The target is a glutathione peroxidase from the fungus Wallemia, or possibly one domain of it. The site considered here is a patch of loops and helices where aromatic rings sit beside charged side chains.

Target sequence: MSAIAQLVEKTIADNVIAVFSKSYCPFCTRTKNLIKQLPVKPDNVAILELDERPDGADIQAYLLDKTGQRSVPNVFVKQQHIGGNDDFQAAHASGKIVQLLQGN

Starting design, a helical minibinder of 76 residues: QSLARRAEDLFLDFQDYMRELKEPEPPSALARAIARFYEENRGRLSREARRRFREVFRLERERQRRYRELQRLRRQ

A model of the two together, with the target as the first chain:
């Protein structure tokens, strides 16, 4: 397993919510704002700003291979791939995110 | 990361954003990031990369025109 793969998989494994993000992306900002409303401790949320990392492009390429999604935000909740901001907003509206956070 | 790789990443991010955008929006931080990158680096960018960025700027201007029209209609 490459160093990039190890980093991505550990980030997803170790956190209740993992978001792969870019600081200039408006959809990423919307995702971050929704997370602030969720019943999750900040210590259990990982947000990696790929535009601020030298390995960001490699991380994004790994995520495309892993999930089929290149775009940011790229959201995982309880190790489940949720998708982008639209997917995350919809999953929250349906109650799925809160169900995942409760261990269901 | 090489300059060419950074340019490609920004172009792909713009394409993703435009593909996922459902309604016109005000100017975005992405559009500003792209403009800054271009102004700082255009002398070092290939002719092809410069052409792609000029197309991005054209599309962004069109998006802004549509946003202004939407706001005008909403005020009616």
């Amino acid at each position: 397993m490459s160093a990039i793969a190890q980093l991505v998989e550990k980030t997803i494994a170790d956190n209740v919510i993992a978001v792969f993000s870019k600081s200039y992306c408006p959809f990423c900002t919307r995702t971050k704002n929704l997370i602030k409303q969720l019943p999750v401790k900040p210590d259990n949320v990982a947000i990696l700003e790929l535009d601020e990392r030298p390995d960001g492009a490699d991380i994004q390429a790994y995520l495309l291979d892993k999930t089929g999604q290149r775009s940011v935000p790229n959201v995982f909740v309880k190790q489940q791939h949720i998708g982008g901001n639209d997917d995350f907003q919809a999953a929250h509206a349906s109650g799925k995110i809160v169900q995942l956070l409760q261990g269901n | 990361q090489s300059l060419a790789r950074r340019a490609e990443d920004l172009f792909l991010d713009f394409q993703d954003y435009m593909r996922e955008l459902k309604e016109p929006e005000p100017p975005s931080a992405l559009a500003r990031a792209i403009a800054r990158f271009y102004e700082e680096n255009r002398g070092r960018l290939s002719r092809e990369a410069r052409r792609r960025f000029r197309e991005v700027f054209r599309l962004e201007r069109e998006r802004q025109r549509r946003y202004r029209e939407l706001q005008r209609l909403r005020r009616q």

The target's loops contribute K22, Y24 and the stretch from R70 to P73, while its helices contribute P26, F27, R30, A57, Q60 and D86. Each round made substitutions in the template, the best design so far, and was compared against it. All structures and binding effects were computed rather than measured.

## Round 1: D9S and E25P

Together, D9S and E25P were predicted to be severely damaging. Binder D9 had hydrogen-bonded to target R70 through a backbone contact, and binder E25 had formed a salt bridge with target R30. The variant had no reliable pose. Removing acids near arginines may have hurt, as may stiffening a loop with proline.

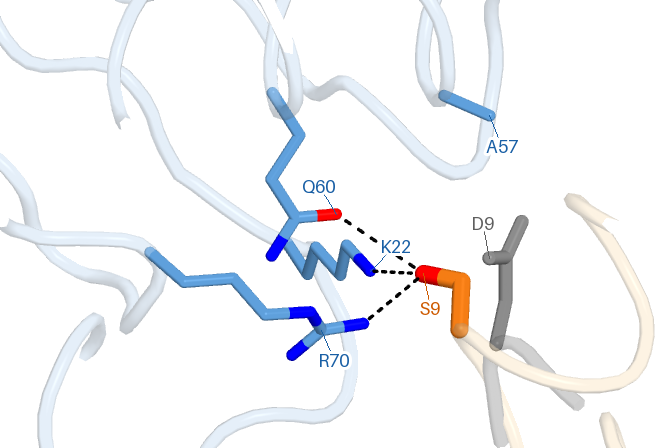
D9S near target K22, Q60 and R70, with the old side chain gray, the new one orange and target residues blue. Throughout, dashed lines are the polar contacts of just the one model drawn; a bond that most other predictions lack is treated as absent in the text.

## Round 2: Q1I

Q1I was predicted to be tolerated. Glutamine at the binder's tip had only grazed target P54 and A57, and isoleucine just brushed P54, so probably neither contributed much. The template stayed.

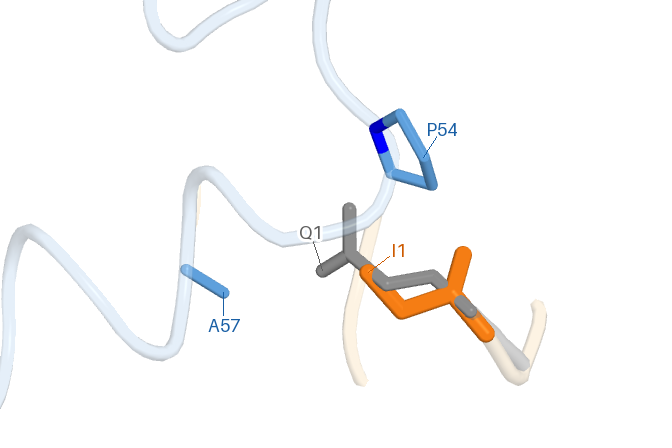
Q1I beside target P54 and A57.

## Round 3: D13E and A29S

The prediction for D13E with A29S was damaging. Binder D13, in the first helix, had formed salt bridges with target K22 and R70 and a hydrogen bond with target Y24. Binder A29, in the second helix, had rested against that tyrosine. With a longer acid and a more polar neighbor for the ring, no dependable pose emerged. Either change could have been responsible.

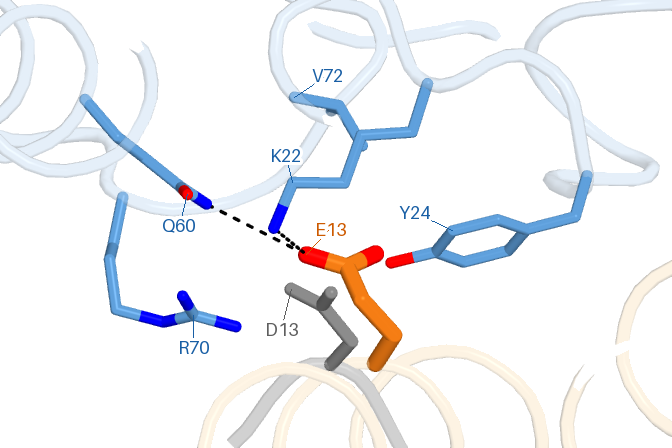
D13E among target K22, Y24 and R70.

## Round 4: E20Q and R63K

E20Q plus R63K was predicted to be highly advantageous, and this design became the template. Binder Q20 still lay against target F27 but lacked the glutamate's hydrogen bond to target S71. Position 63, in the third helix, made no lasting target contact as either residue. Elsewhere, binder D13 gained packing against target Y24, and binder S28 against target P26. That closer fit may have helped, but the gain cannot be assigned to either substitution.

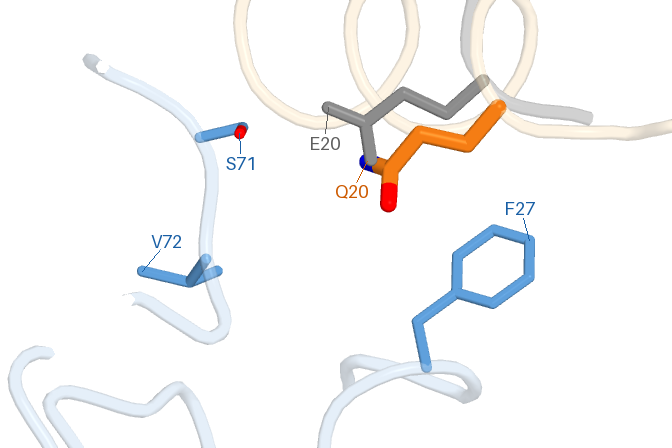
E20Q near target F27, S71 and V72.

## Round 5: D16P and L30F

Combining D16P with L30F was predicted to be very damaging. Binder D16 had paired with the charge of target R70 and touched target S71. Binder L30 had leaned on target Y24, their backbones joined by a hydrogen bond. The variant could not be placed with confidence. Proline removes the charge and tends to break helices, while phenylalanine might crowd the tyrosine.

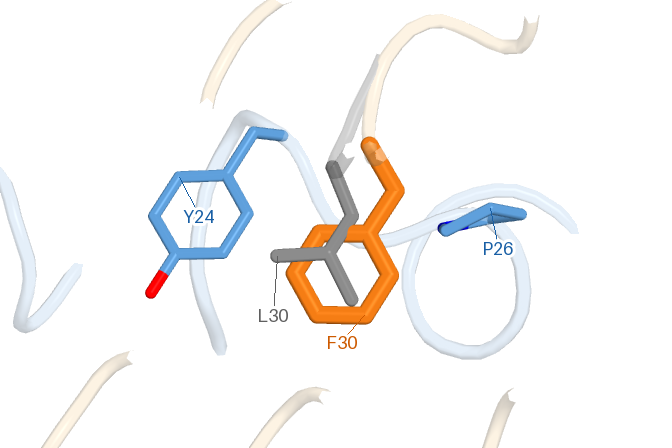
L30F beside target Y24 and P26.

## Round 6: R5W and Y17E

R5W and Y17E came out as strongly damaging in the prediction. In this template, binder R5 only skimmed target A57, whereas binder Y17 covered target P26 and F27. No trustworthy pose remained. Swapping an aromatic ring for a charge on that nonpolar patch seems the likelier cause, though the tryptophan was not tested separately.

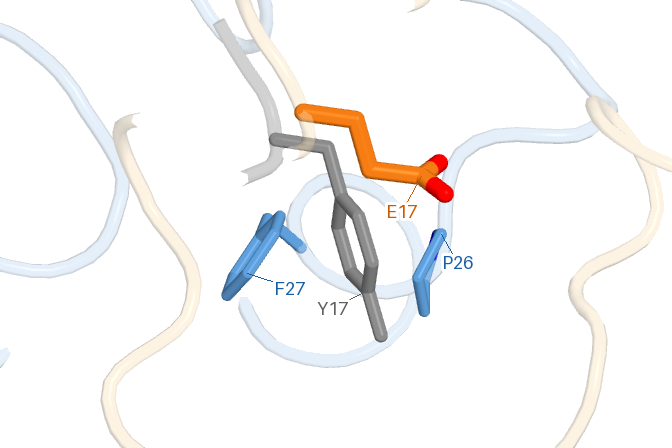
Y17E facing target P26 and F27.

## Round 7: D13E

On its own, D13E was predicted to be severely damaging. Binder D13 had engaged target K22, Y24 and R70 at once, and the glutamate variant had no convincing pose. Both residues carry the same charge, so geometry probably mattered: an extra methylene could push the carboxylate out of register with its partners.

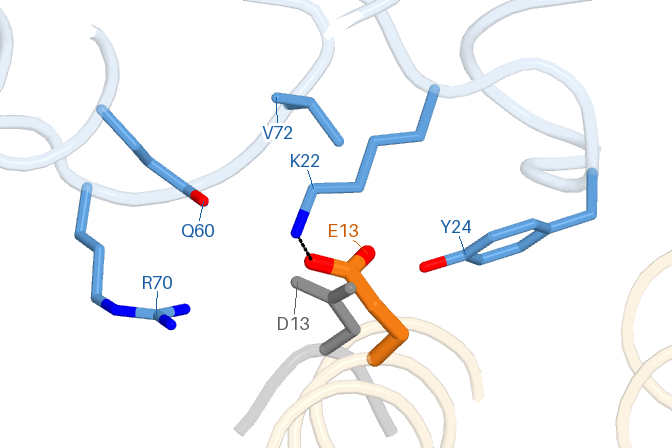
D13E with target K22, Y24, Q60 and R70.

## Round 8: D16E and A33Q

The pair D16E and A33Q was predicted to be tolerated, leaving the template unchanged. Binder E16 kept the salt bridge to target R70 and the contact with target S71. Binder Q33 touched target Y24 as alanine had, although binder D13 stopped packing against that ring. Position 16 apparently had room for a longer acid, unlike position 13.

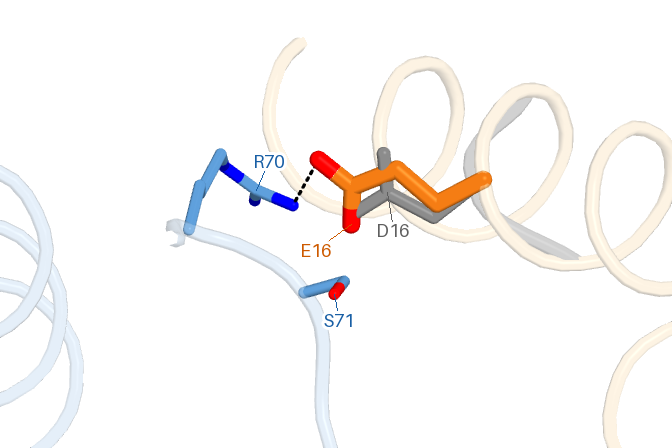
D16E next to target R70 and S71.

## Round 9: E39R

E39R was predicted to be tolerated and was not kept. Neither residue at this spot in the binder's second helix made steady contact with the target, which probably explains why reversing the charge mattered so little.

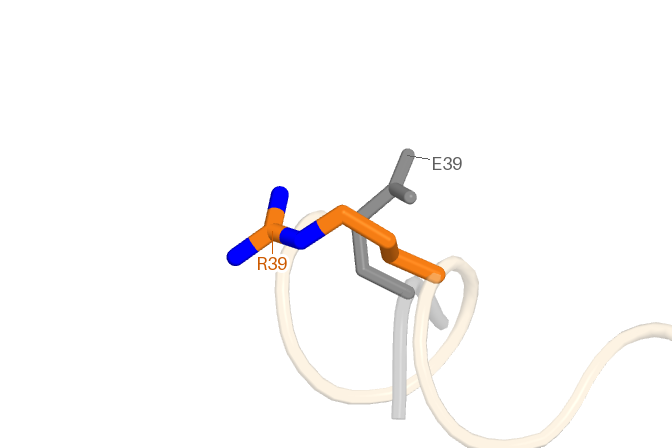
E39R, with no target residue close enough to draw.

## Round 10: F11I and Q20E

Predicted binding held level with F11I and Q20E, a tolerated pair that was not adopted. Binder position 11 stayed clear of the target, and the restored E20 rested on target F27 just as glutamine had. Since glutamate returned at no evident cost, removing its charge is a doubtful explanation for the gain in round 4.

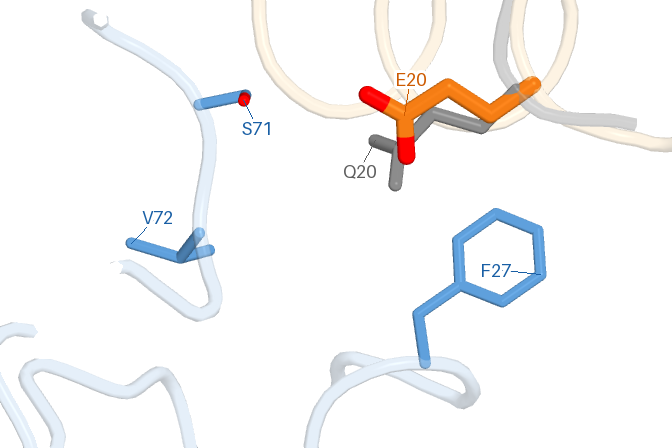
Q20E near target F27, S71 and V72.

## Round 11: D13Y

D13Y was predicted to be highly damaging, and the complex could no longer be modelled reliably. Tyrosine is bulky and cannot replace the salt bridges that binder D13 made with target K22 and R70. Taken with the glutamate result, this suggests that the position needs both a negative charge and a short reach.

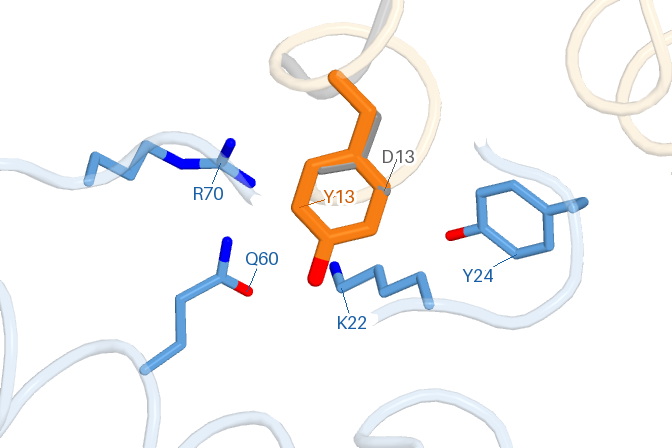
D13Y laid onto the earlier design's pose, among target K22, Y24 and R70.

## Round 12: L10H and L30K

For L10H with L30K, the predicted effect was very damaging. Both binder leucines had pressed against target Y24, each from a different helix, and the variant found no clear pose. Polar replacements may have spoiled the ring's nonpolar surroundings. Position 30 had now changed in two poorly performing pairs, but never alone.

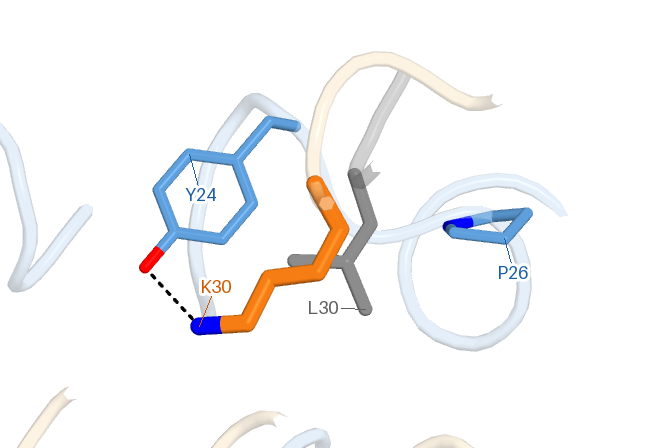
L30K beside target Y24 and P26.

## Round 13: L10F

L10F was predicted to be tolerated, and the template stood. Phenylalanine took over leucine's contact with target Y24, suggesting room for a larger hydrophobic residue. Binder D9 lost a salt bridge it had been making with target R70, and binder D13 lost its packing against target Y24, with little net effect.

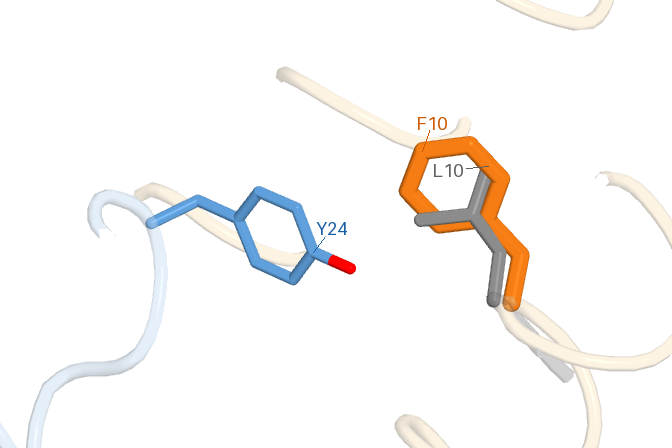
L10F against target Y24.

## Round 14: A7I and Q20G

Making A7I and Q20G together was predicted to be damaging. Binder position 7 had no steady target contact before or after. Binder Q20 had lain on target F27, but glycine scarcely reached target F27 or D86, and binder L10 came away from target Y24. Glycine may have left F27 uncovered or loosened the helix, though the isoleucine could share the blame.

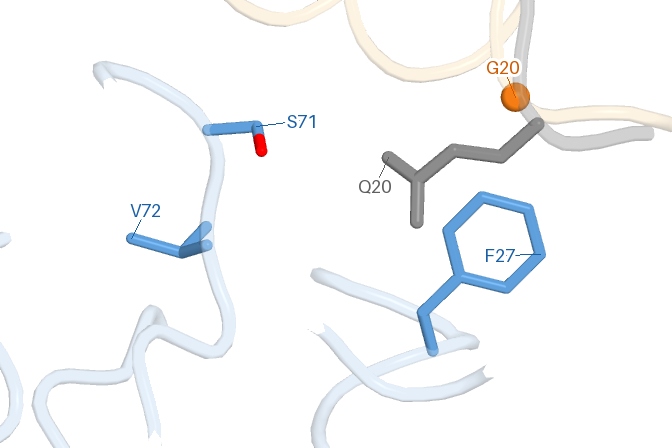
Q20G near target F27, S71 and V72.

## Round 15: A33V

A33V was predicted to be advantageous and gave a new template. Binder V33 packed against target Y24 as alanine had, while binder L10 lost its contact with the ring. Valine's compact, nonpolar branch may fit the tyrosine better than a lone methyl group or the longer, polar glutamine of round 8.

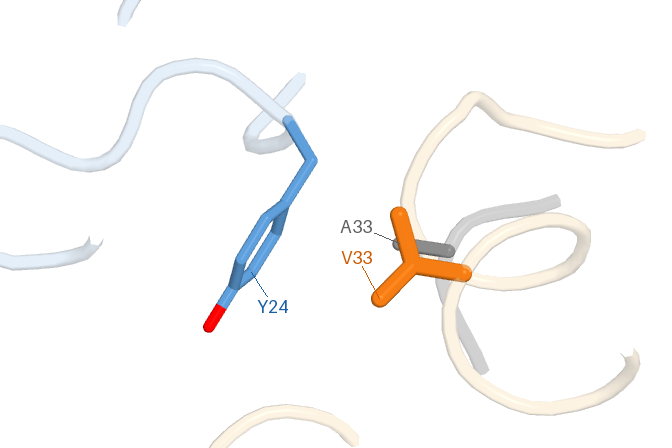
A33V against target Y24.

## Round 16: L12S and K22G

L12S with K22G was predicted to be damaging. Binder S12 still touched target R70, though with less nonpolar surface than leucine offered. In the binder's loop, replacing K22 with glycine removed a salt bridge to target D86. Either loss could account for the decline.

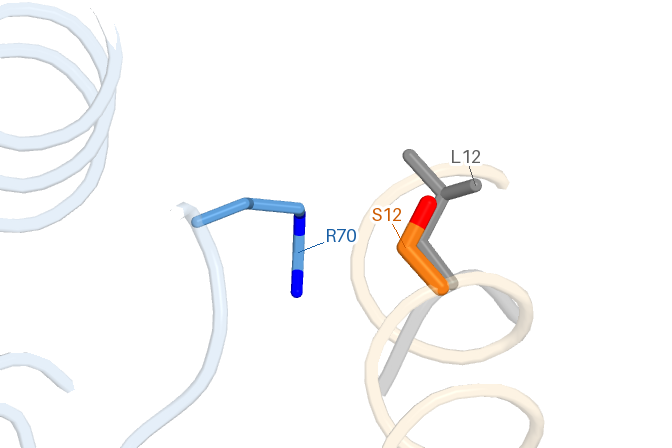
L12S beside target R70.

## What the predictions favor

The best design was that of round 15, carrying E20Q, A33V and R63K. It had a confidently modelled interface and was predicted to bind far better than the starting design.

Final sequence: QSLARRAEDLFLDFQDYMRQLKEPEPPSALARVIARFYEENRGRLSREARRRFREVFRLEREKQRRYRELQRLRRQ

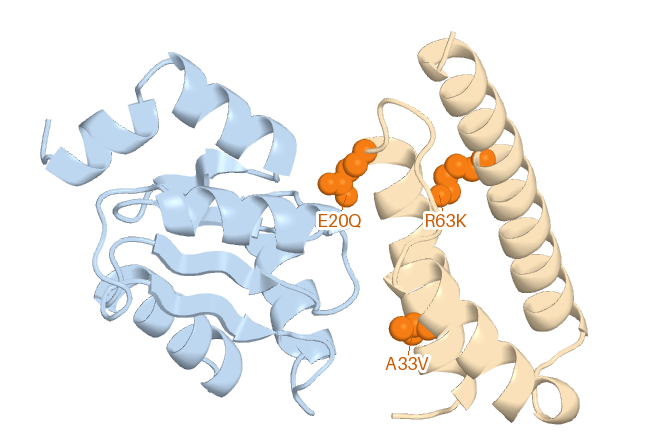
The final complex, with the target pale blue, the binder pale orange and side chains that differ from the start as orange spheres.

The predictions most clearly favor aspartate at binder position 13, where it meets target K22, Y24 and R70. They also favor nonpolar company for target Y24, supplied by binder A29, L30 and V33, with leucine or phenylalanine accepted at position 10.

The remaining preferences rest on paired substitutions and are less certain. Target R70 appears to suit an acid of either length at binder position 16 and leucine at 12. The target's P26 and F27 patch seems to want an aromatic ring at binder position 17 and a side chain as substantial as glutamine or glutamate at 20. In the loop, binder K22 and E25 complement the charges of target D86 and R30.

The predictions argue most firmly against lengthening or enlarging binder D13. More tentatively, they disfavor proline at binder positions 16 and 25, glycine at 20 and 22, and charged replacements for Y17 or L30.